The target was a heat-shock protein from Thermaceae, possibly a single domain of it, and the binder was a nanobody of 122 residues.

Target sequence: MLEPLDRLETLRKLRELQRRLAELTYQLTGEEVAAWAPPVDVLEEEEAYVLLVDVPGVRPEDLELLEEGSVLTLAGVRHPLPGTYLQEERPYGVFRRTLHLPGPVEEGSAKATLRNGVLEIRLKKAPAKALPL

Starting nanobody: QVQLVESGGGSVQAGGSLRLSCAASGSTSRINRMGWYRQAPGKQRELVAAINSSKIELYADFVKGRFTISRDNAKNTVYLQMNSLKPEDTAVYYCKAKDKGWFFGFSGDSYWGQGTQVTVSS

Co-folded model of the target and the binder:
Amino acid sequence: MLEPLDRLETLRKLRELQRRLAELTYQLTGEEVAAWAPPVDVLEEEEAYVLLVDVPGVRPEDLELLEEGSVLTLAGVRHPLPGTYLQEERPYGVFRRTLHLPGPVEEGSAKATLRNGVLEIRLKKAPAKALPL
Amino acid sequence: QVQLVESGGGSVQAGGSLRLSCAASGSTSRINRMGWYRQAPGKQRELVAAINSSKIELYADFVKGRFTISRDNAKNTVYLQMNSLKPEDTAVYYCKAKDKGWFFGFSGDSYWGQGTQVTVSS
């Protein structure tokens, strides 16, 4: 029977294949394929939505936010530290999260702060779009 | 090629304000993200604030609401309003622009300005 160490090595190889496939897909088609997605909490305040995104080890220059209506897209890349890895469990490479906000937001109001590996994103609520009178 | 020219640096007393400007020129049609980094002597260059073409703002934690980044897409110019300045804000401030590539760090080109000195005295 394969032992627990063999299973860990197999999982490591699977993640490496996923990263290589994403890189190859980009080289062949020019399309970015996400290798992982960060966990996200969404909080509601009286005048804002607040998102908390776990992105430890992601540099600010490797992050981007795109806002279109009530849809927020967080994308970026996490680079592994250079070195010889004896165990490799943390996902790295391109990540993406597309989130549908519970209500409308003021366009261009998103403000983000990266603190201790957590990206805090604040978006101002907007009034629901009024039907034509 | 993109050239970035910073302005607005200088000396100010603690609690004061400065407004930095960075104008991009040259092949600017693909620029998506612009922002400010700073470097104090003996320290690594660190992000202060960035803003993309959709005007979504990103701030470093140490900013704590004291600085505001803004952008004029028609002029390809980014501004940093710095209020409540502290002596620890003393550094050379560099403008950075990144073209559209895909905006992640391994496909787009980055451009840097020459830097502008900000000095905050007690």

The site combined an acidic strand and its neighboring loop (P60 to E67), a stretch of strand and loop from G108 to R115, and a patch around A75 and V94, next to a helix end carrying Y26. Numbering ran sequentially along each chain, with no antibody scheme. All structures and binding outcomes here were computed, and none was measured in an assay.

At the start, the nanobody's CDR2 paired backbone to backbone with target A110 and A112, while CDR3 aromatics lay against target Y26, E32, A75 and V77. Each candidate carried substitutions in the nanobody and was compared with the incumbent, the best design up to that point.

R33Q, in CDR1, left predicted binding about the same. Arginine had hydrogen-bonded to the backbone of target P60 and L63, whereas the shorter, neutral glutamine reached only L63. Elsewhere, nanobody N52 lost its bond to target E64, and W102 left target Y26. These contacts appeared dispensable, and the starting design remained the incumbent.

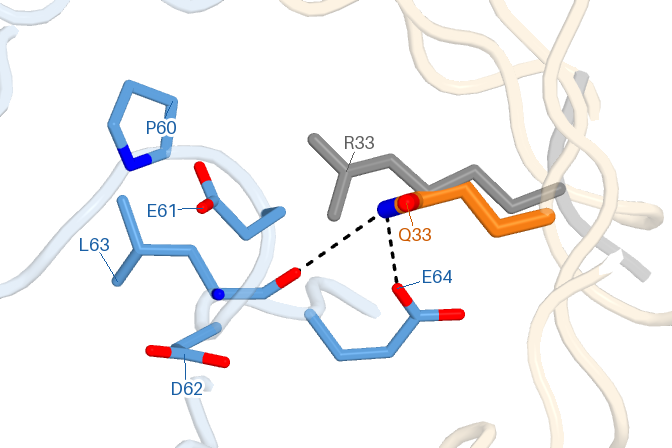
R33Q beside target P60, L63 and E64, with the old side chain gray, the new one orange and target residues blue. The close-ups each come from a single predicted structure, whose polar contacts are dashed; the text counts only contacts that most of the models share.

W102L and F103W, together in CDR3, made no real difference to predicted binding. Leucine kept the contact with target Y26 and traded E32 for G30. The tryptophan at 103 lay against target E31 and E32, where phenylalanine had only grazed E32. The pair seemed mostly to redistribute contacts and was not kept.

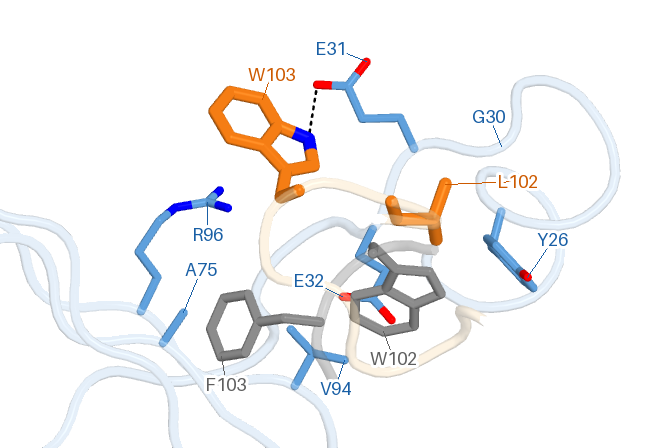
W102L and F103W with target Y26, G30, E31 and E32.

Y59W, in CDR2, gave a large predicted gain. Tyrosine had made a backbone hydrogen bond with target A112, and with tryptophan the pairing extended to L114, although nanobody F104 lost touch with target A75. Because the added bond involved the main chain, the larger ring probably acted indirectly, seating the nanobody strand better along the target's. This candidate became the incumbent.

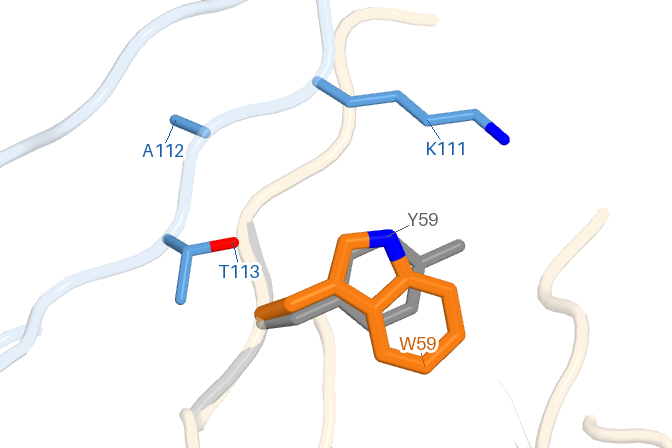
Y59W alongside target K111, A112 and T113.

With N32P in CDR1, predicted binding was essentially unchanged. Asparagine had hydrogen-bonded to target E64, which proline's side chain cannot do, and no lasting contact replaced it. In CDR3, F106 picked up target A75 while F104 left V94. The asparagine's bond evidently mattered little, and the incumbent stayed.

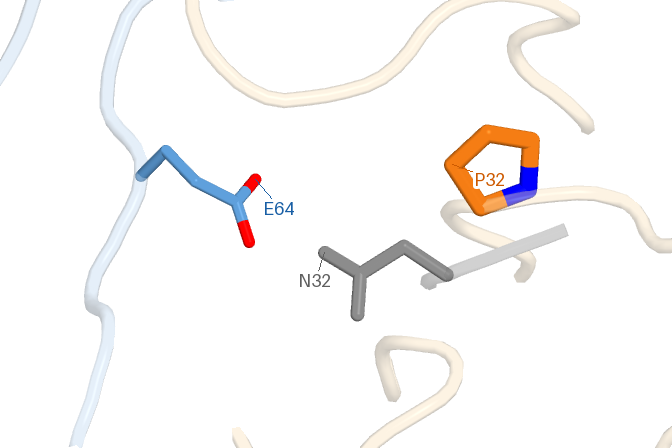
N32P near target E64.

The CDR3 substitution F103Q also had a neutral predicted effect. Phenylalanine had no persistent target contact in the incumbent, and glutamine merely brushed target E32. With so little engagement, exchanging an aromatic ring for a polar amide probably had little to disturb. It was not carried forward.

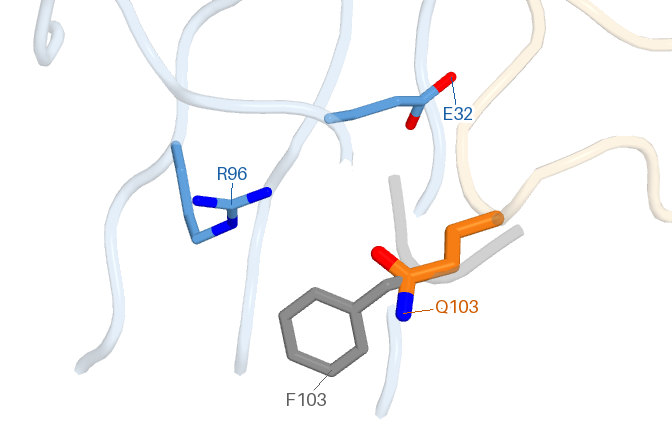
F103Q with target E32 and R96.

Predicted binding was much weaker with S54H and W59Y, both in CDR2. The model could no longer place the nanobody reliably. Serine had only skimmed target G108, while W59 had paired with A112 and L114. Restoring tyrosine presumably gave up the earlier gain, but the histidine's share could not be separated, and both were dropped.

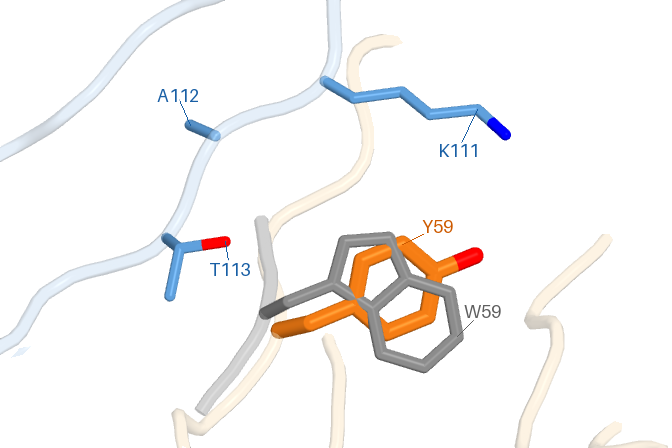
W59Y next to target K111, A112 and T113.

I56Y, also in CDR2, brought a large predicted loss and was discarded. Isoleucine had nestled against target L65, L66, E67 and A110, bridging the acidic strand and the segment paired with CDR2. Tyrosine yielded no dependable model of the complex, suggesting that its long, rigid ring did not fit a space suited to a compact aliphatic group.

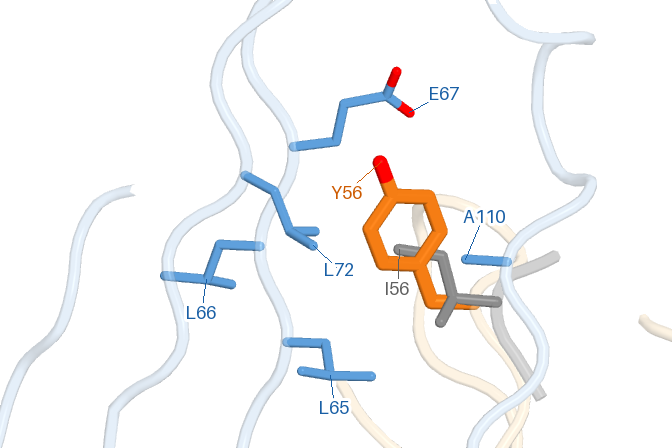
I56Y among target L65, L66, E67 and A110.

E57Y in CDR2, combined with G105R in CDR3, was predicted to weaken binding sharply. The binding geometry became uncertain. Glutamate had paired through its backbone with target A110 and A112 and rested against K111, whereas the glycine had no regular contact. Losing an acid beside that lysine or crowding CDR3 could each have been responsible, and neither substitution was retained.

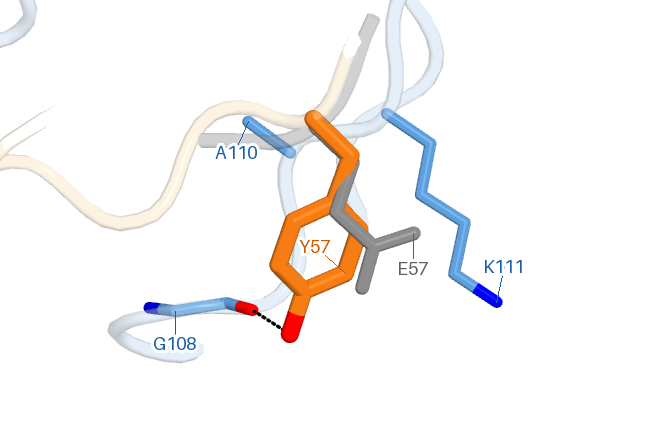
E57Y beside target G108, A110 and K111.

W102L and S107R, in CDR3, were predicted to strengthen binding. Leucine lay against target Y26 and G30, where tryptophan had by then only grazed E32. Serine had made no lasting contact, but arginine formed salt bridges with target E23 and E32 and packed against Y26 and E32. Nanobody F103 also gained target G30 and E31, and F104 exchanged V94 for L66.

A long cationic side chain suited this acidic patch, and W102L had belonged to a neutral pair earlier, so arginine was a plausible source of the gain. Neither was tested alone, however, and both entered the new incumbent.

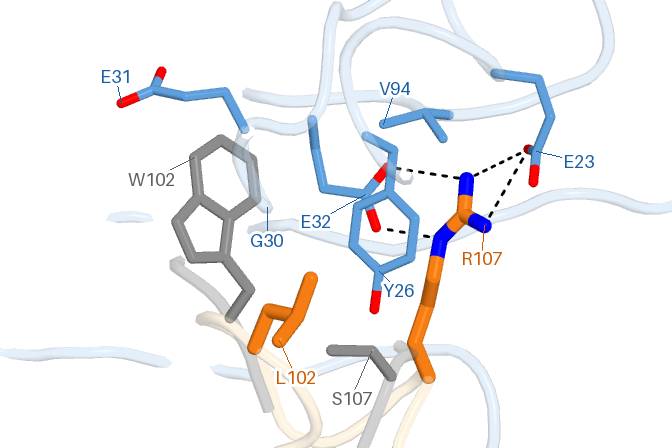
W102L and S107R with target E23, Y26, G30 and E32.

E57R on its own produced a large predicted loss. No reliable complex emerged to replace glutamate's backbone pairing with target A110 and A112 and its contact with K111. Like the earlier tyrosine, arginine removed a negative charge and added bulk beside that lysine, which may have unsettled the strand pairing. Charge repulsion could have added to the problem here. E57 was kept.

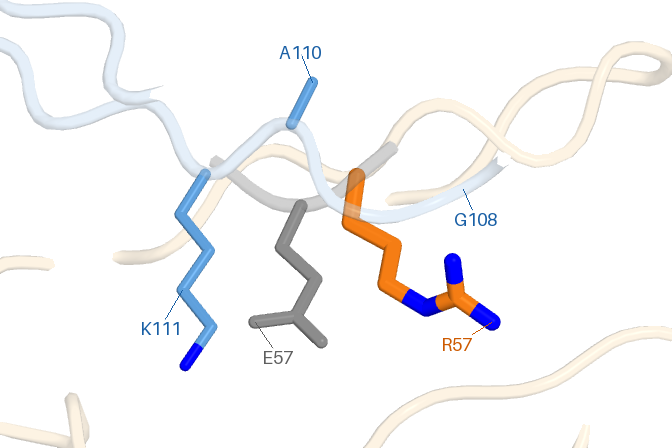
E57R facing target G108, A110 and K111.

Predicted binding held level with F103I and G105I in CDR3. Position 103 moved from target G30 and E31 to Y26, and isoleucine at 105 packed against E64 and L66, where glycine had scarcely reached E64. Meanwhile, nanobody L102 lost target Y26 and G30, and F104 swapped L66 for E32 and V94. Gains and losses in the loop apparently canceled, leaving the incumbent in place.

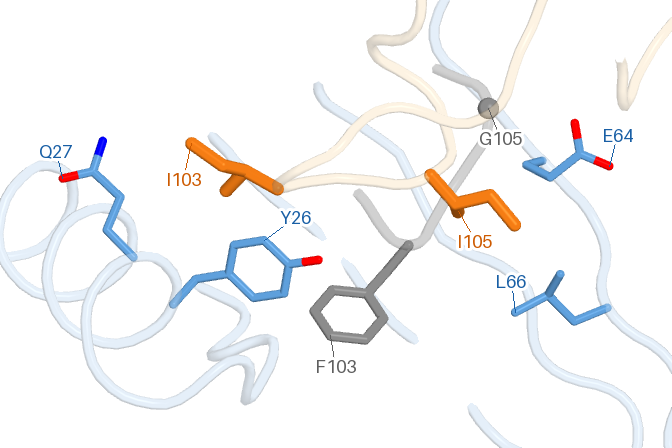
F103I and G105I with target Y26, E64 and L66, the old binder superimposed on the new pose.

L58V, in CDR2, made predicted binding much weaker. Leucine had packed against target P60 and A112, but the shorter valine only just reached A112. Nanobody R33 also lost a salt bridge to target E64, and F106 left E32 and V77. Leucine's reach into this hydrophobic spot seemed to steady the wider interface, so it stayed.

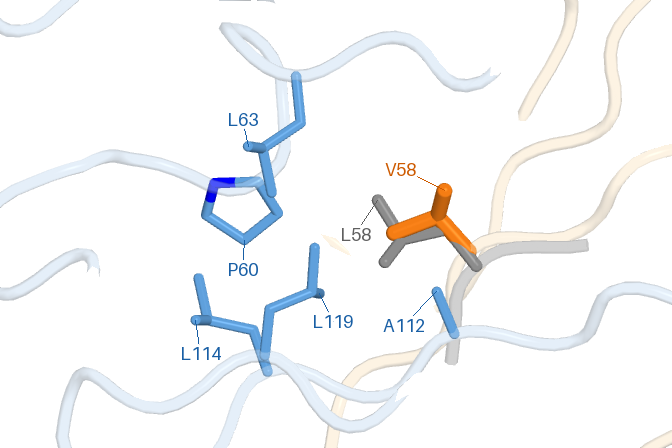
L58V among target P60, L63, A112 and L119.

L58M gave a predicted loss too, though a smaller one than valine. Methionine kept target A112 and reached L63 and L119, but gave up P60. Touching additional residues did not help, perhaps because a flexible, unbranched chain filled the space less snugly than leucine. It was set aside.

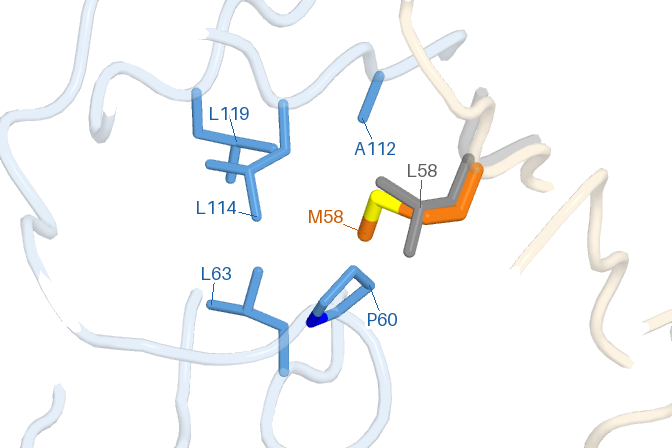
L58M among target P60, L63, A112 and L119.

K55R, in CDR2, barely moved predicted binding. Lysine and arginine alike made only glancing contact with target G108 and A110. The charge was preserved at a peripheral position, which probably explained the indifference, and the incumbent stood.

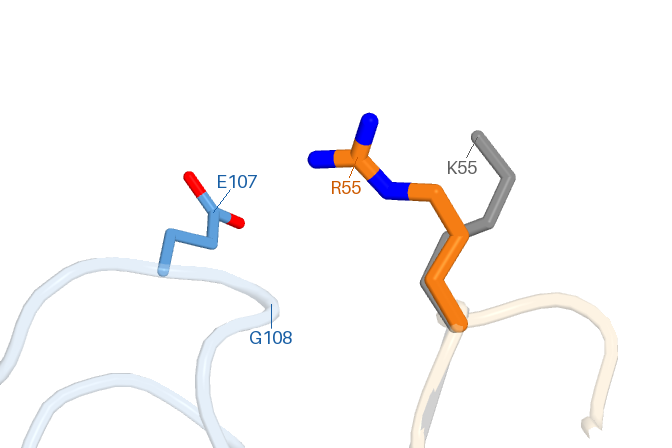
K55R near target E107 and G108.

L58T was predicted to weaken binding greatly. Leucine's packing against target P60 and A112 gave way to a complex that could not be modelled with confidence. Threonine is as short as valine and adds a hydroxyl, so it likely both underfilled the spot and mismatched its nonpolar character. Leucine was again retained.

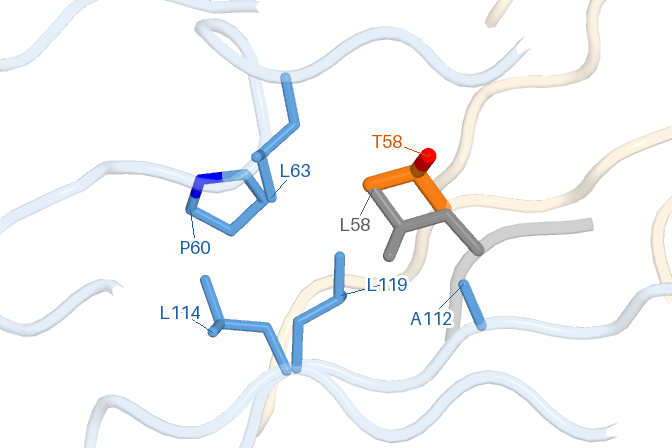
L58T with target P60, L63, A112 and L119.

Pairing L58V with the CDR3 substitution F106G resulted in a large predicted loss. No trustworthy placement remained. Beyond shortening the contact with target P60 and A112, the pair removed a ring that had covered target E32, D62, A75, G76 and V77. Since L58V alone had already been very damaging, the cost of F106G could not be established. Neither was adopted.

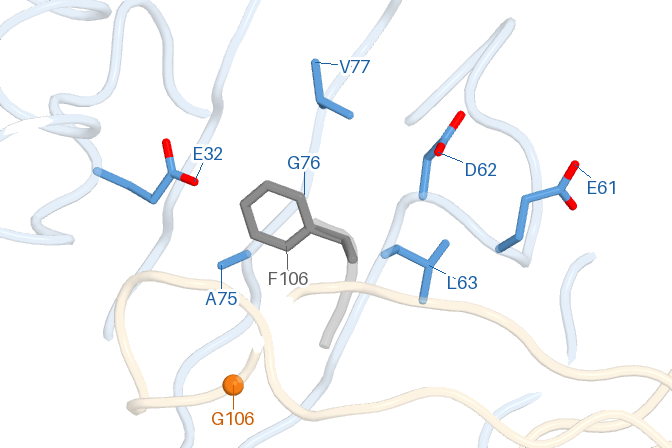
F106G with target E32, D62, A75, G76 and V77, the variant overlaid on the earlier design's pose.

N32H in CDR1 and F104I in CDR3 left predicted binding roughly where it was. Histidine preserved asparagine's hydrogen bond to target E64, while isoleucine kept L66 but lost phenylalanine's contacts with T73 and A75. Nanobody R33 lost its salt bridge to E64, and F103 and F106 left target E31 and D62, respectively. The contacts did not explain why these losses cost so little. The incumbent was unchanged.

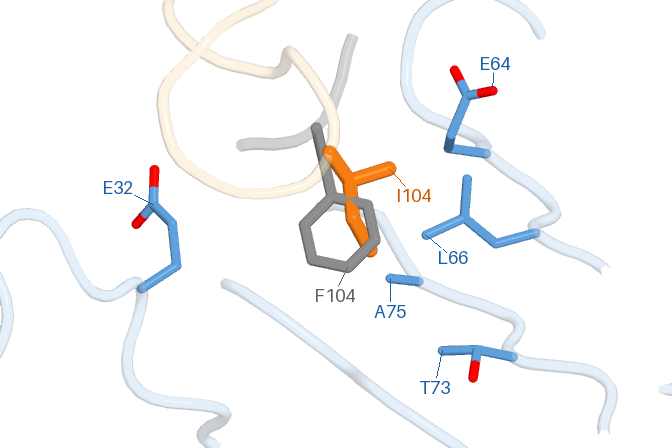
F104I with target L66, T73 and A75.

With N52W in CDR2, predicted binding was stronger. Asparagine had hydrogen-bonded to target E64 and the backbone of L65. Tryptophan kept a bond to E64 and packed against both residues. Nanobody L58 additionally reached target L63, while R33 lost its salt bridge to E64. The indole, offering a hydrogen-bond donor and a broad nonpolar face, probably more than repaid the lost polar contacts. This candidate became the incumbent.

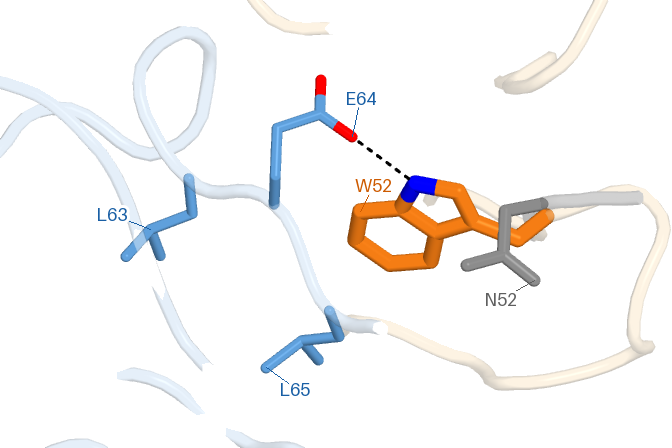
N52W against target L63, E64 and L65.

That design was the best overall. It carried N52W, Y59W, W102L and S107R, with a confidently modelled interface and much stronger predicted binding than the start.

Final nanobody: QVQLVESGGGSVQAGGSLRLSCAASGSTSRINRMGWYRQAPGKQRELVAAIWSSKIELWADFVKGRFTISRDNAKNTVYLQMNSLKPEDTAVYYCKAKDKGLFFGFRGDSYWGQGTQVTVSS

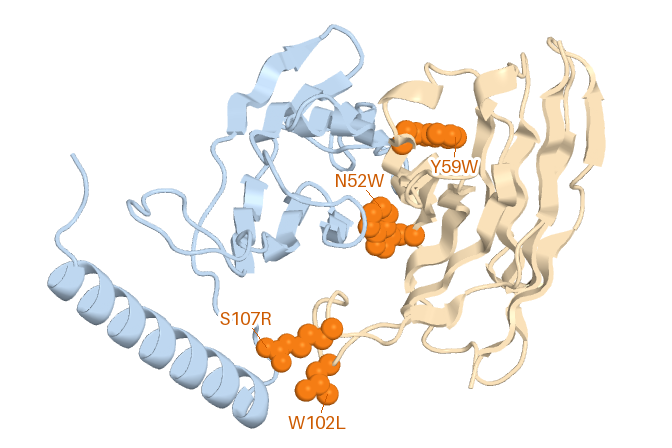
The whole final complex, with the target pale blue, the nanobody pale orange and side chains differing from the start as orange spheres.

Overall, the predictions favored a binder anchored by CDR2, with its backbone paired along target A110 to L114. They preferred tryptophan at nanobody position 59 to extend that pairing and at 52 to cover target E64 and L65. Between them, they favored compact I56 against target L65 to E67, acidic E57 beside K111, and L58 against P60, L63 and A112. In CDR3, they favored L102 together with R107, providing nonpolar contact at target Y26 and positive charge toward E23 and E32. Nanobody F106 and the salt bridge from D61 to target R115 also remained in the interface, though their contributions were never isolated.

Nanobody positions 32, 33, 55, 103 and 104 accepted the substitutions tried with little predicted effect, and extra contacts alone did not guarantee a gain. The predictions argued against a bulky aromatic at 56, a reversed charge at 57, and shorter, polar or more flexible replacements for leucine at 58.